Fitting a nanobody to a strand surface of an S26 family signal peptidase

The site on this S26 family signal peptidase posed a problem of mixed chemistry. Nonpolar side chains on its strands lay among polar and charged groups, with arginines in the neighboring loops, so a binder had to cover the greasy surface without burying polar groups unpartnered. All structures and binding outcomes described here came from a model, and none was measured.

The target sequence was: MTDRIENVLASEGLFVNTTAGVSMWPMLRDRRDVIVIRPLRDGERLKIGDVPLYRDGDRYVLHRVVGVHDGWYAIRGDNCLPTERVPNDRILGVLCEFHRGARRVNVESRGYRMYWRFWLAVWPVRKLWKLVHGGLLGLRP

The starting nanobody was: QVQLQESGGGLVQAGGSLRLSCAASGSVKNPILLTWYRQAPGKQREWVATMLASGILYYASSVEGRFTLSRDNAKNTVYLQMNSLKPEDTAVYYCNLNTEDAEYWGQGTQVTVSS

The two are predicted to dock like this:
């Protein structure tokens, strides 16, 4: 049996692997890019823009916080339409860096902060585009 | 297709050293990361260390400072230098390669550390 990610985070303090799917496109490409996940610190609360790893049934999901509420987060993939309500206790860890090809990106960097702030700011336009053109936007490489 | 061959395992006294090798045969296209795992009898497979195609390294906390990854691109081989070995390091060590297209596993090499 493959060890569960939450056990790796608890014992080793870090989880490193490739990505699957396109839900975080354009930031992350299917099977080309690498994520690095850390556990939450004691008492840590996620902020808008953070990218937690959480469980959805038997699946692991890596999506972006778009809203912070008492006891839960509003979370949405960068390339997705639906916004999910995720309770605090489902959060397993948070993205601390990623590699887009050879480029190493720390999530505290200014360039990265500008990217996700822009990406969230244009959400109404992206939403309209996806509704008008359907799945074409969901398959962009 | 790509085949991975681990080597360098064996029996060693506590405090000793071993160097494991993971050699890739065949044409490796678009590698992303190479990971060492280990599995002791009756236990879950455990992450040890990861090397990205760029050369950036990550280590599990249990081995950091004792184990070192390196590579020889000419030989298409990644090495795991294991120093200050402890009995709890006893396991079968596997290398795992992720490329854009596929995931490959080696057969494993046994490492046994006696007290």
């Amino acid at each position: 049996m493959t060890d569960r990610i939450e056990n790796v985070l608890a014992s080793e303090g870090l989880f490193v692997n490739t990505t699957a799917g396109v839900s975080m496109w354009p930031m992350l490409r299917d099977r080309r890019d690498v994520i690095v996940i850390r556990p939450l610190r004691d008492g840590e609360r996620l902020k808008i823009g953070d990218v937690p790893l959480y469980r959805d049934g038997d699946r692991y999901v890596l999506h972006r916080v778009v809203g912070v509420h008492d006891g839960w987060y509003a979370i949405r993939g960068d390339n997705c339409l639906p916004t999910e309500r995720v309770p605090n206790d489902r959060i397993l860890g948070v993205l601390c860096e990623f590699h887009r090809g050879a480029r190493r990106v720390n999530v505290e960097s200014r360039g990265y902060r500008m990217y996700w702030r822009f990406w969230l700011a244009v959400w109404p336009v992206r939403k309209l585009w996806k509704l008008v053109h359907g799945g074409l936007l969901g398959l962009r490489p | 297709q790509v085949q991975l061959q681990e080597s360098g395992g064996g029996l060693v006294q506590a405090g000793g050293s071993l160097r494991l090798s993971c050699a890739a045969s065949g044409s490796v296209k678009n590698p992303i990361l190479l990971t060492w795992y280990r599995q002791a009898p009756g236990k879950q497979r455990e992450w040890v260390a990861t090397m990205l195609a760029s050369g950036i390294l990550y280590y599990a906390s249990s081995v950091e400072g004792r184990f070192t990854l390196s590579r020889d691109n000419a030989k298409n081989t990644v090495y795991l230098q294991m120093n200050s070995l402890k009995p709890e390091d006893t396991a079968v060590y596997y290398c795992n390669l992720n490329t854009e297209d596929a995931e490959y596993w080696g057969q494993g090499t046994q490492v046994t550390v006696s007290s």

Numbering runs sequentially along each chain, without an antibody scheme. Initially, the binder's CDR1 lay against target Asn17, Thr18, Arg32 and Val34, and CDR2 stretched from target Leu14 across to His99 and Arg104. CDR3 met the target's Arg31 and Arg32 loop, while the framework touched its helix at Ser11 and Glu12. A script chose the replacements, all in the binder, and each mutant was compared with its parent, the best design up to that point.

The first mutant, Leu33Ile in CDR1 with Thr99Val in CDR3, was level with the parent in the prediction. Isoleucine touched target Asn17, Thr18 and Val34 just as leucine had, while Val99 lost threonine's backbone hydrogen bond to target Arg31. Similar nonpolar bulk seemed acceptable at position 33, but neither replacement was kept.

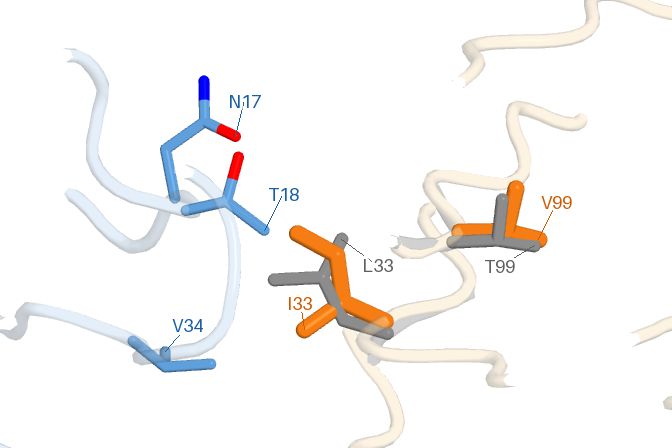
Leu33Ile and Thr99Val near target Asn17, Thr18 and Val34, with old side chains gray, new ones orange and target residues blue. The close-ups each come from a single predicted structure, whose polar contacts are dashed; the text counts only contacts that most of the models share.

Leu52His and Ile56Tyr, both in CDR2, were predicted to strengthen binding. His52 retained leucine's contacts with target Val34 and His99. Tyr56 still lay against target His99 and Arg104, and added a hydrogen bond to that arginine. Nearby, binder Ser54 reached target Ala102 and binder Tyr58 settled against target His99. Rings bearing polar groups plausibly suited this partly polar patch, though the credit could not be divided. This became the parent.

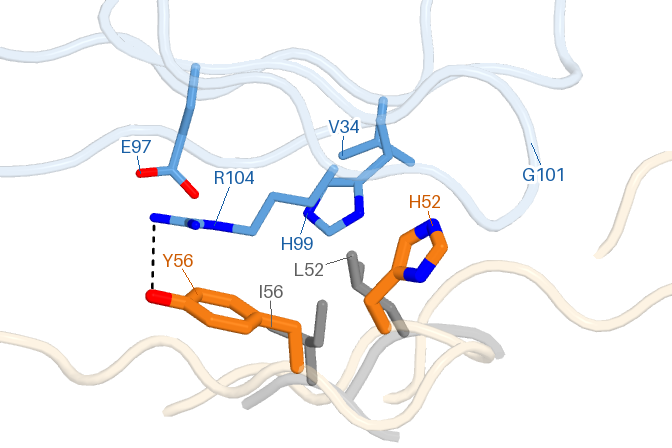
Leu52His and Ile56Tyr with target Val34, Glu97, His99, Gly101 and Arg104.

A mutant combining Ile32Trp in CDR1, His52Asn and Ser54Tyr in CDR2, and Asp101Glu in CDR3 came out far behind in the prediction. The model could not place it reliably. In the parent, Ile32 had touched target Thr18 and Arg32, His52 had covered target Val34 and His99, Ser54 had met target Ala102, and Asp101 had only grazed target Arg31. The large new rings may have crowded the interface, but no single cause could be identified.

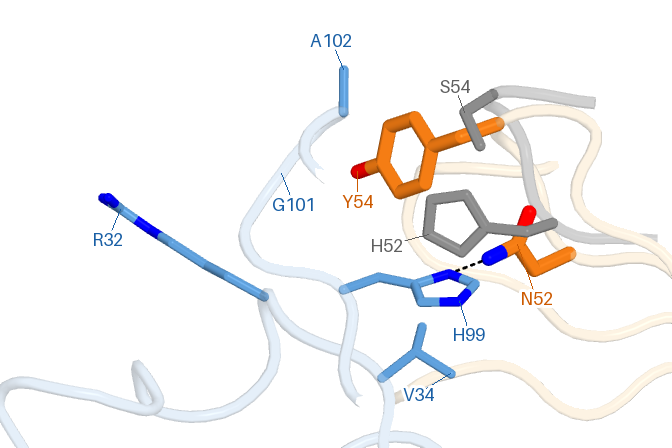
His52Asn and Ser54Tyr with target Arg32, Val34, His99, Gly101 and Ala102.

With Tyr56Lys in CDR2 and Glu100Lys in CDR3, the nanobody was expected to be a much weaker binder. No dependable complex emerged. Tyr56 had lain against target Arg104 and Glu100 against target Arg32, so both replacements put positive charge beside an arginine, making repulsion a reasonable inference.

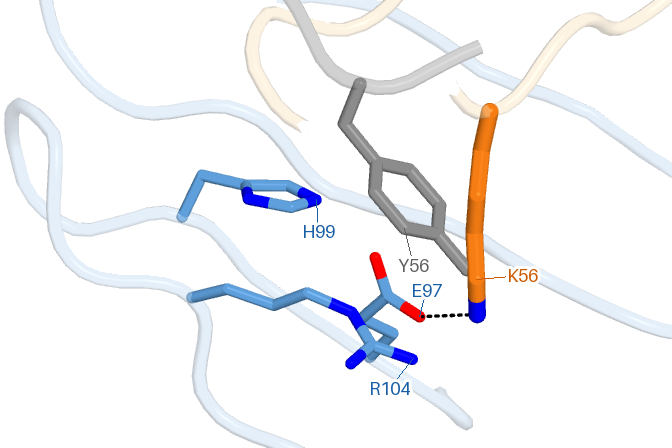
Tyr56Lys with target Glu97, His99 and Arg104.

Ile32Pro in CDR1, paired with Asp101Glu in CDR3, was inferior by the score. Proline kept the contact with target Thr18 but not Arg32, and Glu101 found no lasting partner in place of aspartate's faint contact with target Arg31. Binder His52 did gain a hydrogen bond to target His99. Proline may have constrained the loop unfavorably, although its effect was not isolated.

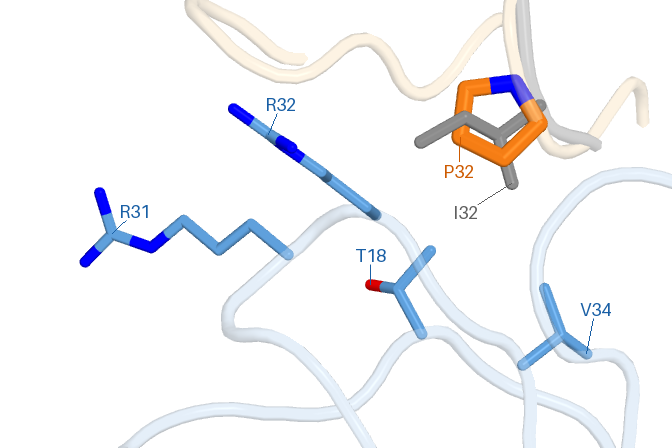
Ile32Pro with target Thr18, Arg31, Arg32 and Val34.

Leu33Met in CDR1, together with His52Leu, Tyr56Thr and Leu57Pro in CDR2, was predicted to weaken binding. Met33 held target Asn17 and Thr18 but lost Val34, Leu52 kept histidine's neighbors, and Thr56 touched target His99 without reaching Arg104. Binder Ser54 and Tyr58 also lost their packing against target Ala102 and His99, respectively. Position 57 had no steady contact before or after, but proline there could have distorted the CDR2 backbone.

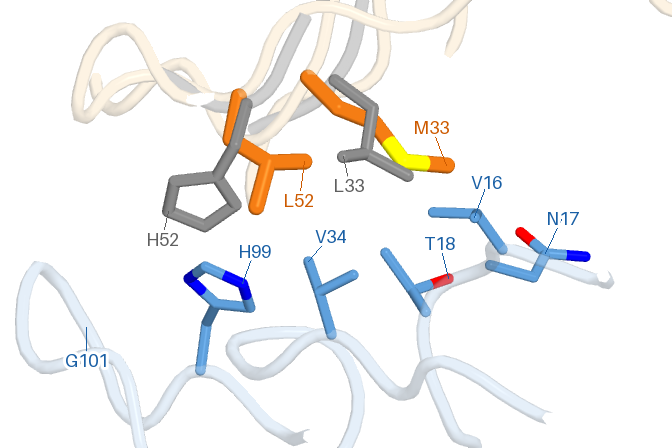
Leu33Met and His52Leu with target Val16, Asn17, Thr18, Val34, His99 and Gly101.

The prediction put Leu33His in CDR1 with Tyr56Phe in CDR2 behind the parent. His33 exchanged leucine's packing against target Asn17, Thr18 and Val34 for a hydrogen bond to Thr18. Phe56 stayed against target His99 and Arg104 but lacked the hydroxyl to bond with the arginine. Binder Thr50 gained target Val16, while Ser54 lost target Ala102. The new polar contact apparently did not repay the losses.

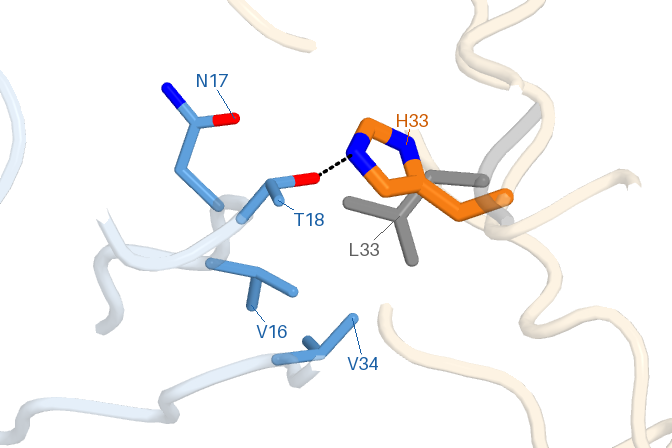
Leu33His with target Val16, Asn17, Thr18 and Val34.

Tyr58Asp and Tyr59Trp, neighbors in CDR2, were far inferior by the score. The binding arrangement became uncertain. Tyr59 had only brushed target Leu14, whereas Tyr58 had covered target Val16, Val36, Glu97 and His99 and hydrogen bonded to the latter two. Aspartate removed that ring and brought negative charge toward target Glu97, making it the likelier cause.

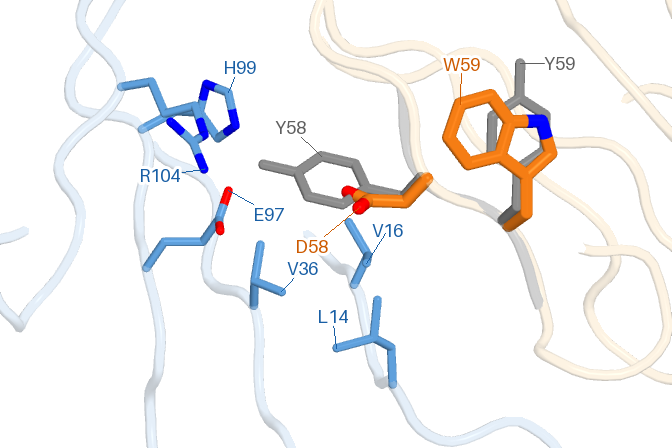
Tyr58Asp and Tyr59Trp laid onto the parent's pose, with target Leu14, Val16, Val36, Glu97, His99 and Arg104.

Leu33Ala in CDR1 with Tyr56Phe in CDR2 was expected to give a much weaker binder. The model found no convincing placement. This mutant differed from the milder Leu33His combination only at position 33, which pinned the extra loss on alanine. A methyl group was probably too small to fill leucine's space against target Asn17, Thr18 and Val34.

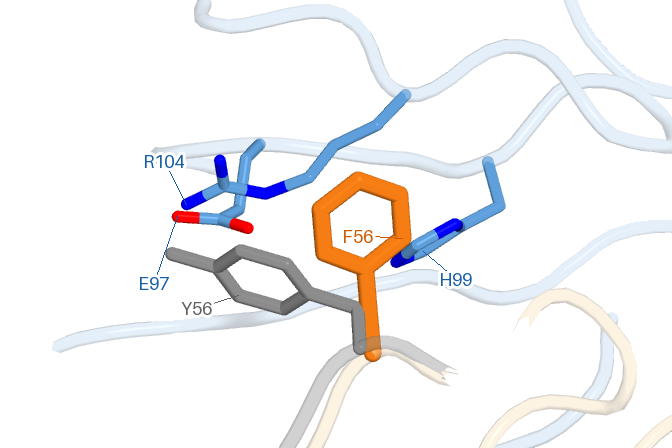
Tyr56Phe with target Glu97, His99 and Arg104.

Introducing Ile32Tyr and Leu33Tyr into CDR1 left the design far behind in the prediction. It had no trustworthy bound structure. The original aliphatic pair had fitted around target Thr18, also reaching Asn17, Arg32 and Val34, and adjacent tyrosine rings may have been too bulky for that space.

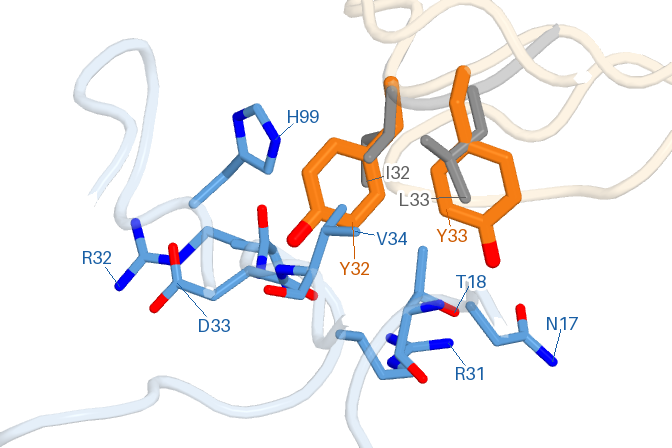
Ile32Tyr and Leu33Tyr laid onto the parent's pose, with target Asn17, Thr18, Arg31, Arg32, Asp33, Val34 and His99.

Ile32Thr in CDR1 and Glu100Trp in CDR3 made a mutant that was superior by the score. Thr32 kept target Thr18 but gave up Arg32. Trp100 lay against that arginine, as glutamate had, and made a backbone hydrogen bond to target Arg31. Glutamate's original salt bridge to target Arg32 was already absent in the parent, and a broad indole can stack well against arginine, which may explain the gain. Both replacements passed into the new parent.

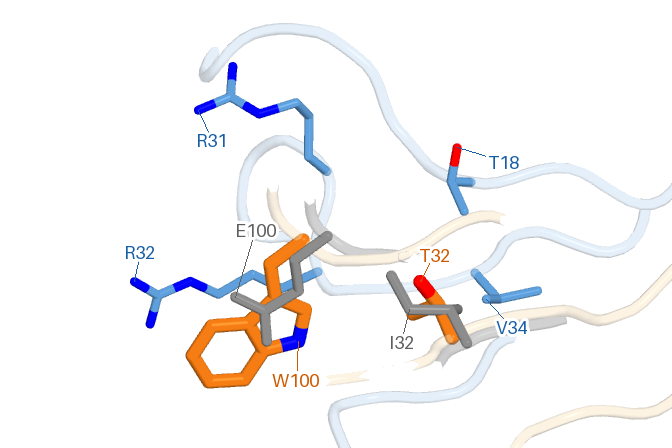
Ile32Thr and Glu100Trp with target Thr18, Arg31, Arg32 and Val34.

Thr32Glu in CDR1 plus Tyr58Val in CDR2 was predicted to weaken binding greatly. The complex could not be modelled with confidence. Glutamate put a longer, charged group where threonine had met target Thr18. Valine remained nonpolar, but probably could not span target Val16 and Val36, and had no hydroxyl for target Glu97 and His99.

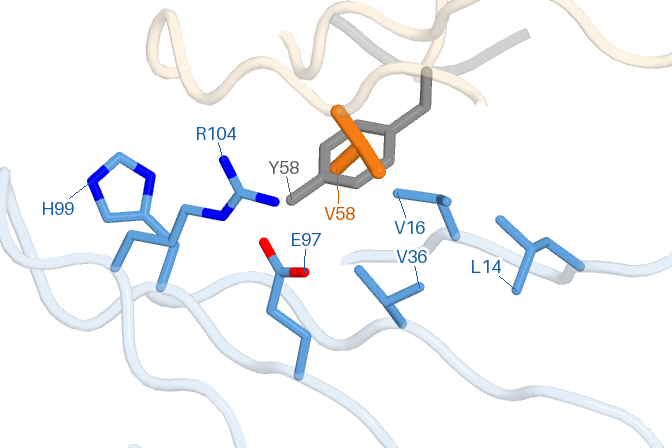
Tyr58Val with target Leu14, Val16, Val36, Glu97, His99 and Arg104.

For Thr32Ile in CDR1 with Tyr56Thr in CDR2, the score was essentially unchanged. Ile32 added target Arg32 to the Thr18 contact. Thr56 touched target His99 and Arg104, like the tyrosine, which in this parent no longer hydrogen bonded to the arginine. Position 56 thus appeared not to require a ring, though opposing effects could have cancelled. The parent was retained.

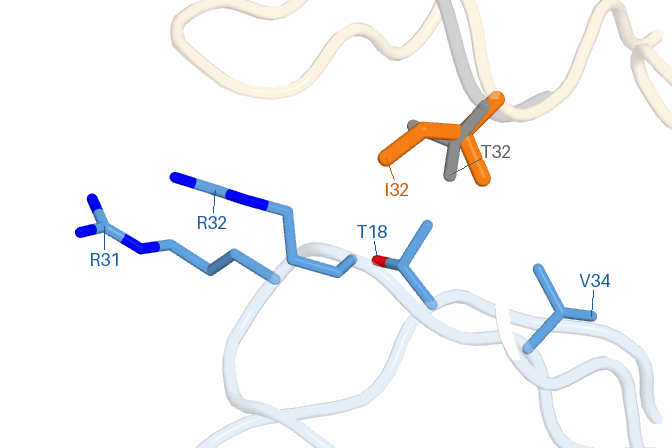
Thr32Ile with target Thr18, Arg31, Arg32 and Val34.

Tyr58Thr in CDR2 and Trp100Phe in CDR3 proved far inferior by the score. No reliable pose was obtained. Phenylalanine offered target Arg32 a smaller ring, while threonine kept a hydroxyl but probably lacked tyrosine's reach to target Glu97 and His99. The pattern across mutants pointed to Tyr58, although it was never replaced alone.

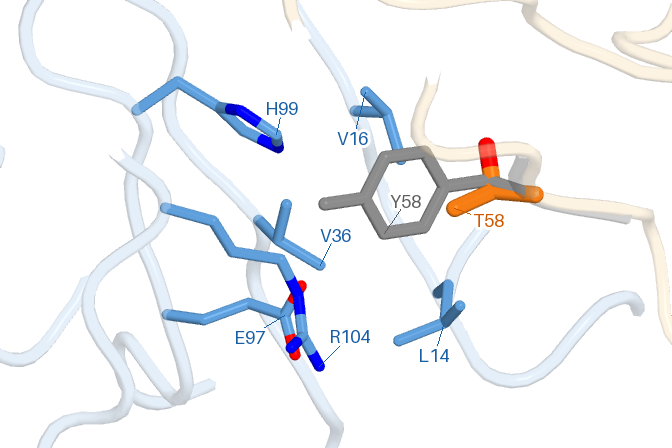
Tyr58Thr laid onto the parent's pose, with target Leu14, Val16, Val36, Glu97, His99 and Arg104.

Combining Leu33Glu in CDR1 with His52Leu, Ser54Ala and Tyr59Phe in CDR2 gave what was expected to be a far weaker binder. Its position on the target was unresolved. Leucine at 52 had been tolerated earlier, and the other CDR2 replacements only removed hydroxyls near target Ala102 and Leu14. Suspicion therefore fell on Glu33, which put charge where leucine had touched target Val16, Asn17, Thr18 and Val34.

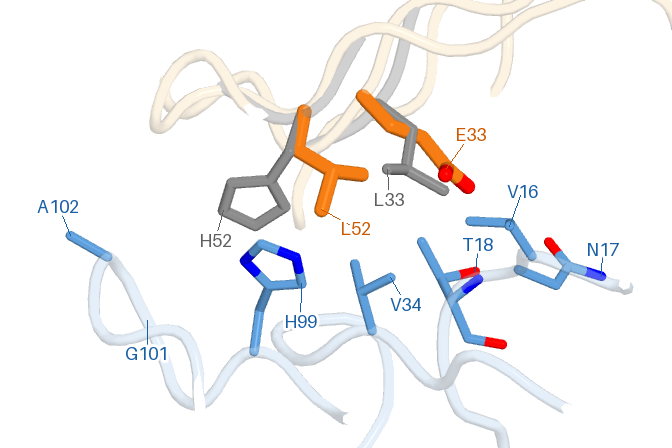
Leu33Glu and His52Leu laid onto the parent's pose, with target Val16, Asn17, Thr18, Val34, His99, Gly101 and Ala102.

Thr32Ile and Leu33Met in CDR1, with Ala53Tyr and Tyr56Val in CDR2, came out ahead in the prediction. Ile32 touched target Arg31 as well as Thr18, Met33 kept leucine's contacts except target Val16, and Val56 preserved those with target His99 and Arg104. Where alanine had lacked a steady partner, Tyr53 lay against target Gly101 and Ala102 and hydrogen bonded to the Ala102 backbone. Binder Thr50 picked up target Val16, His52 bonded to the target Gly101 backbone, and Thr99 bonded through its backbone to target Arg31. Fuller engagement of the target's Gly101 loop was a plausible explanation, but no replacement was isolated. All four were kept.

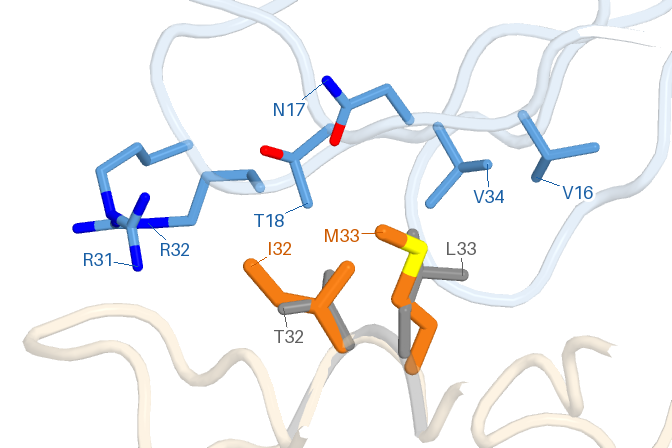
Leu33Met and Thr32Ile with target Val16, Asn17, Thr18, Arg31, Arg32 and Val34.

That mutant was the best overall, far superior to the start by the score and with a confidently predicted interface. Its net replacements were Leu33Met, Leu52His, Ala53Tyr, Ile56Val and Glu100Trp.

The final sequence was: QVQLQESGGGLVQAGGSLRLSCAASGSVKNPIMLTWYRQAPGKQREWVATMHYSGVLYYASSVEGRFTLSRDNAKNTVYLQMNSLKPEDTAVYYCNLNTWDAEYWGQGTQVTVSS

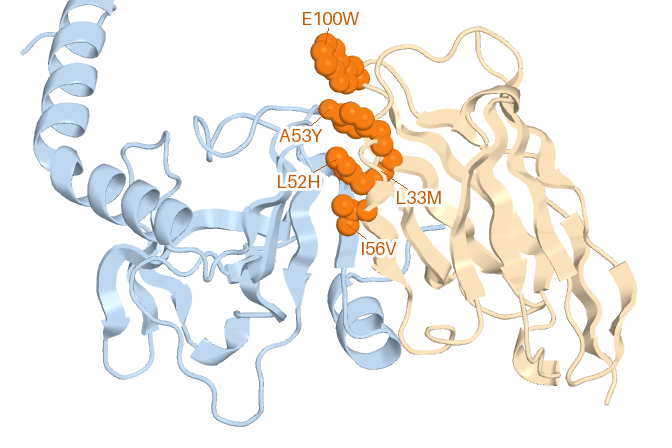
The final complex, with the target pale blue, the binder pale orange and side chains that differ from the start as orange spheres.

Taken together, the predictions favored a binder with Tyr58 covering target Val16 and Val36 while bonding to Glu97 and His99, and a medium-sized nonpolar residue at 33 against target Asn17, Thr18 and Val34. They favored compact isoleucine or threonine at 32, His52 and Tyr53 along the target's Gly101 loop, and Trp100 against target Arg32. Position 56 accepted several uncharged side chains, and the binder's unaltered Trp47 and residues 60 to 62 held target Glu12. The features to avoid, inferred mostly from combined replacements, were a shortened side chain at 58, bulky rings or acids at 32 and 33, alanine or histidine at 33, proline at 32 or 57, and lysine facing the target's arginines.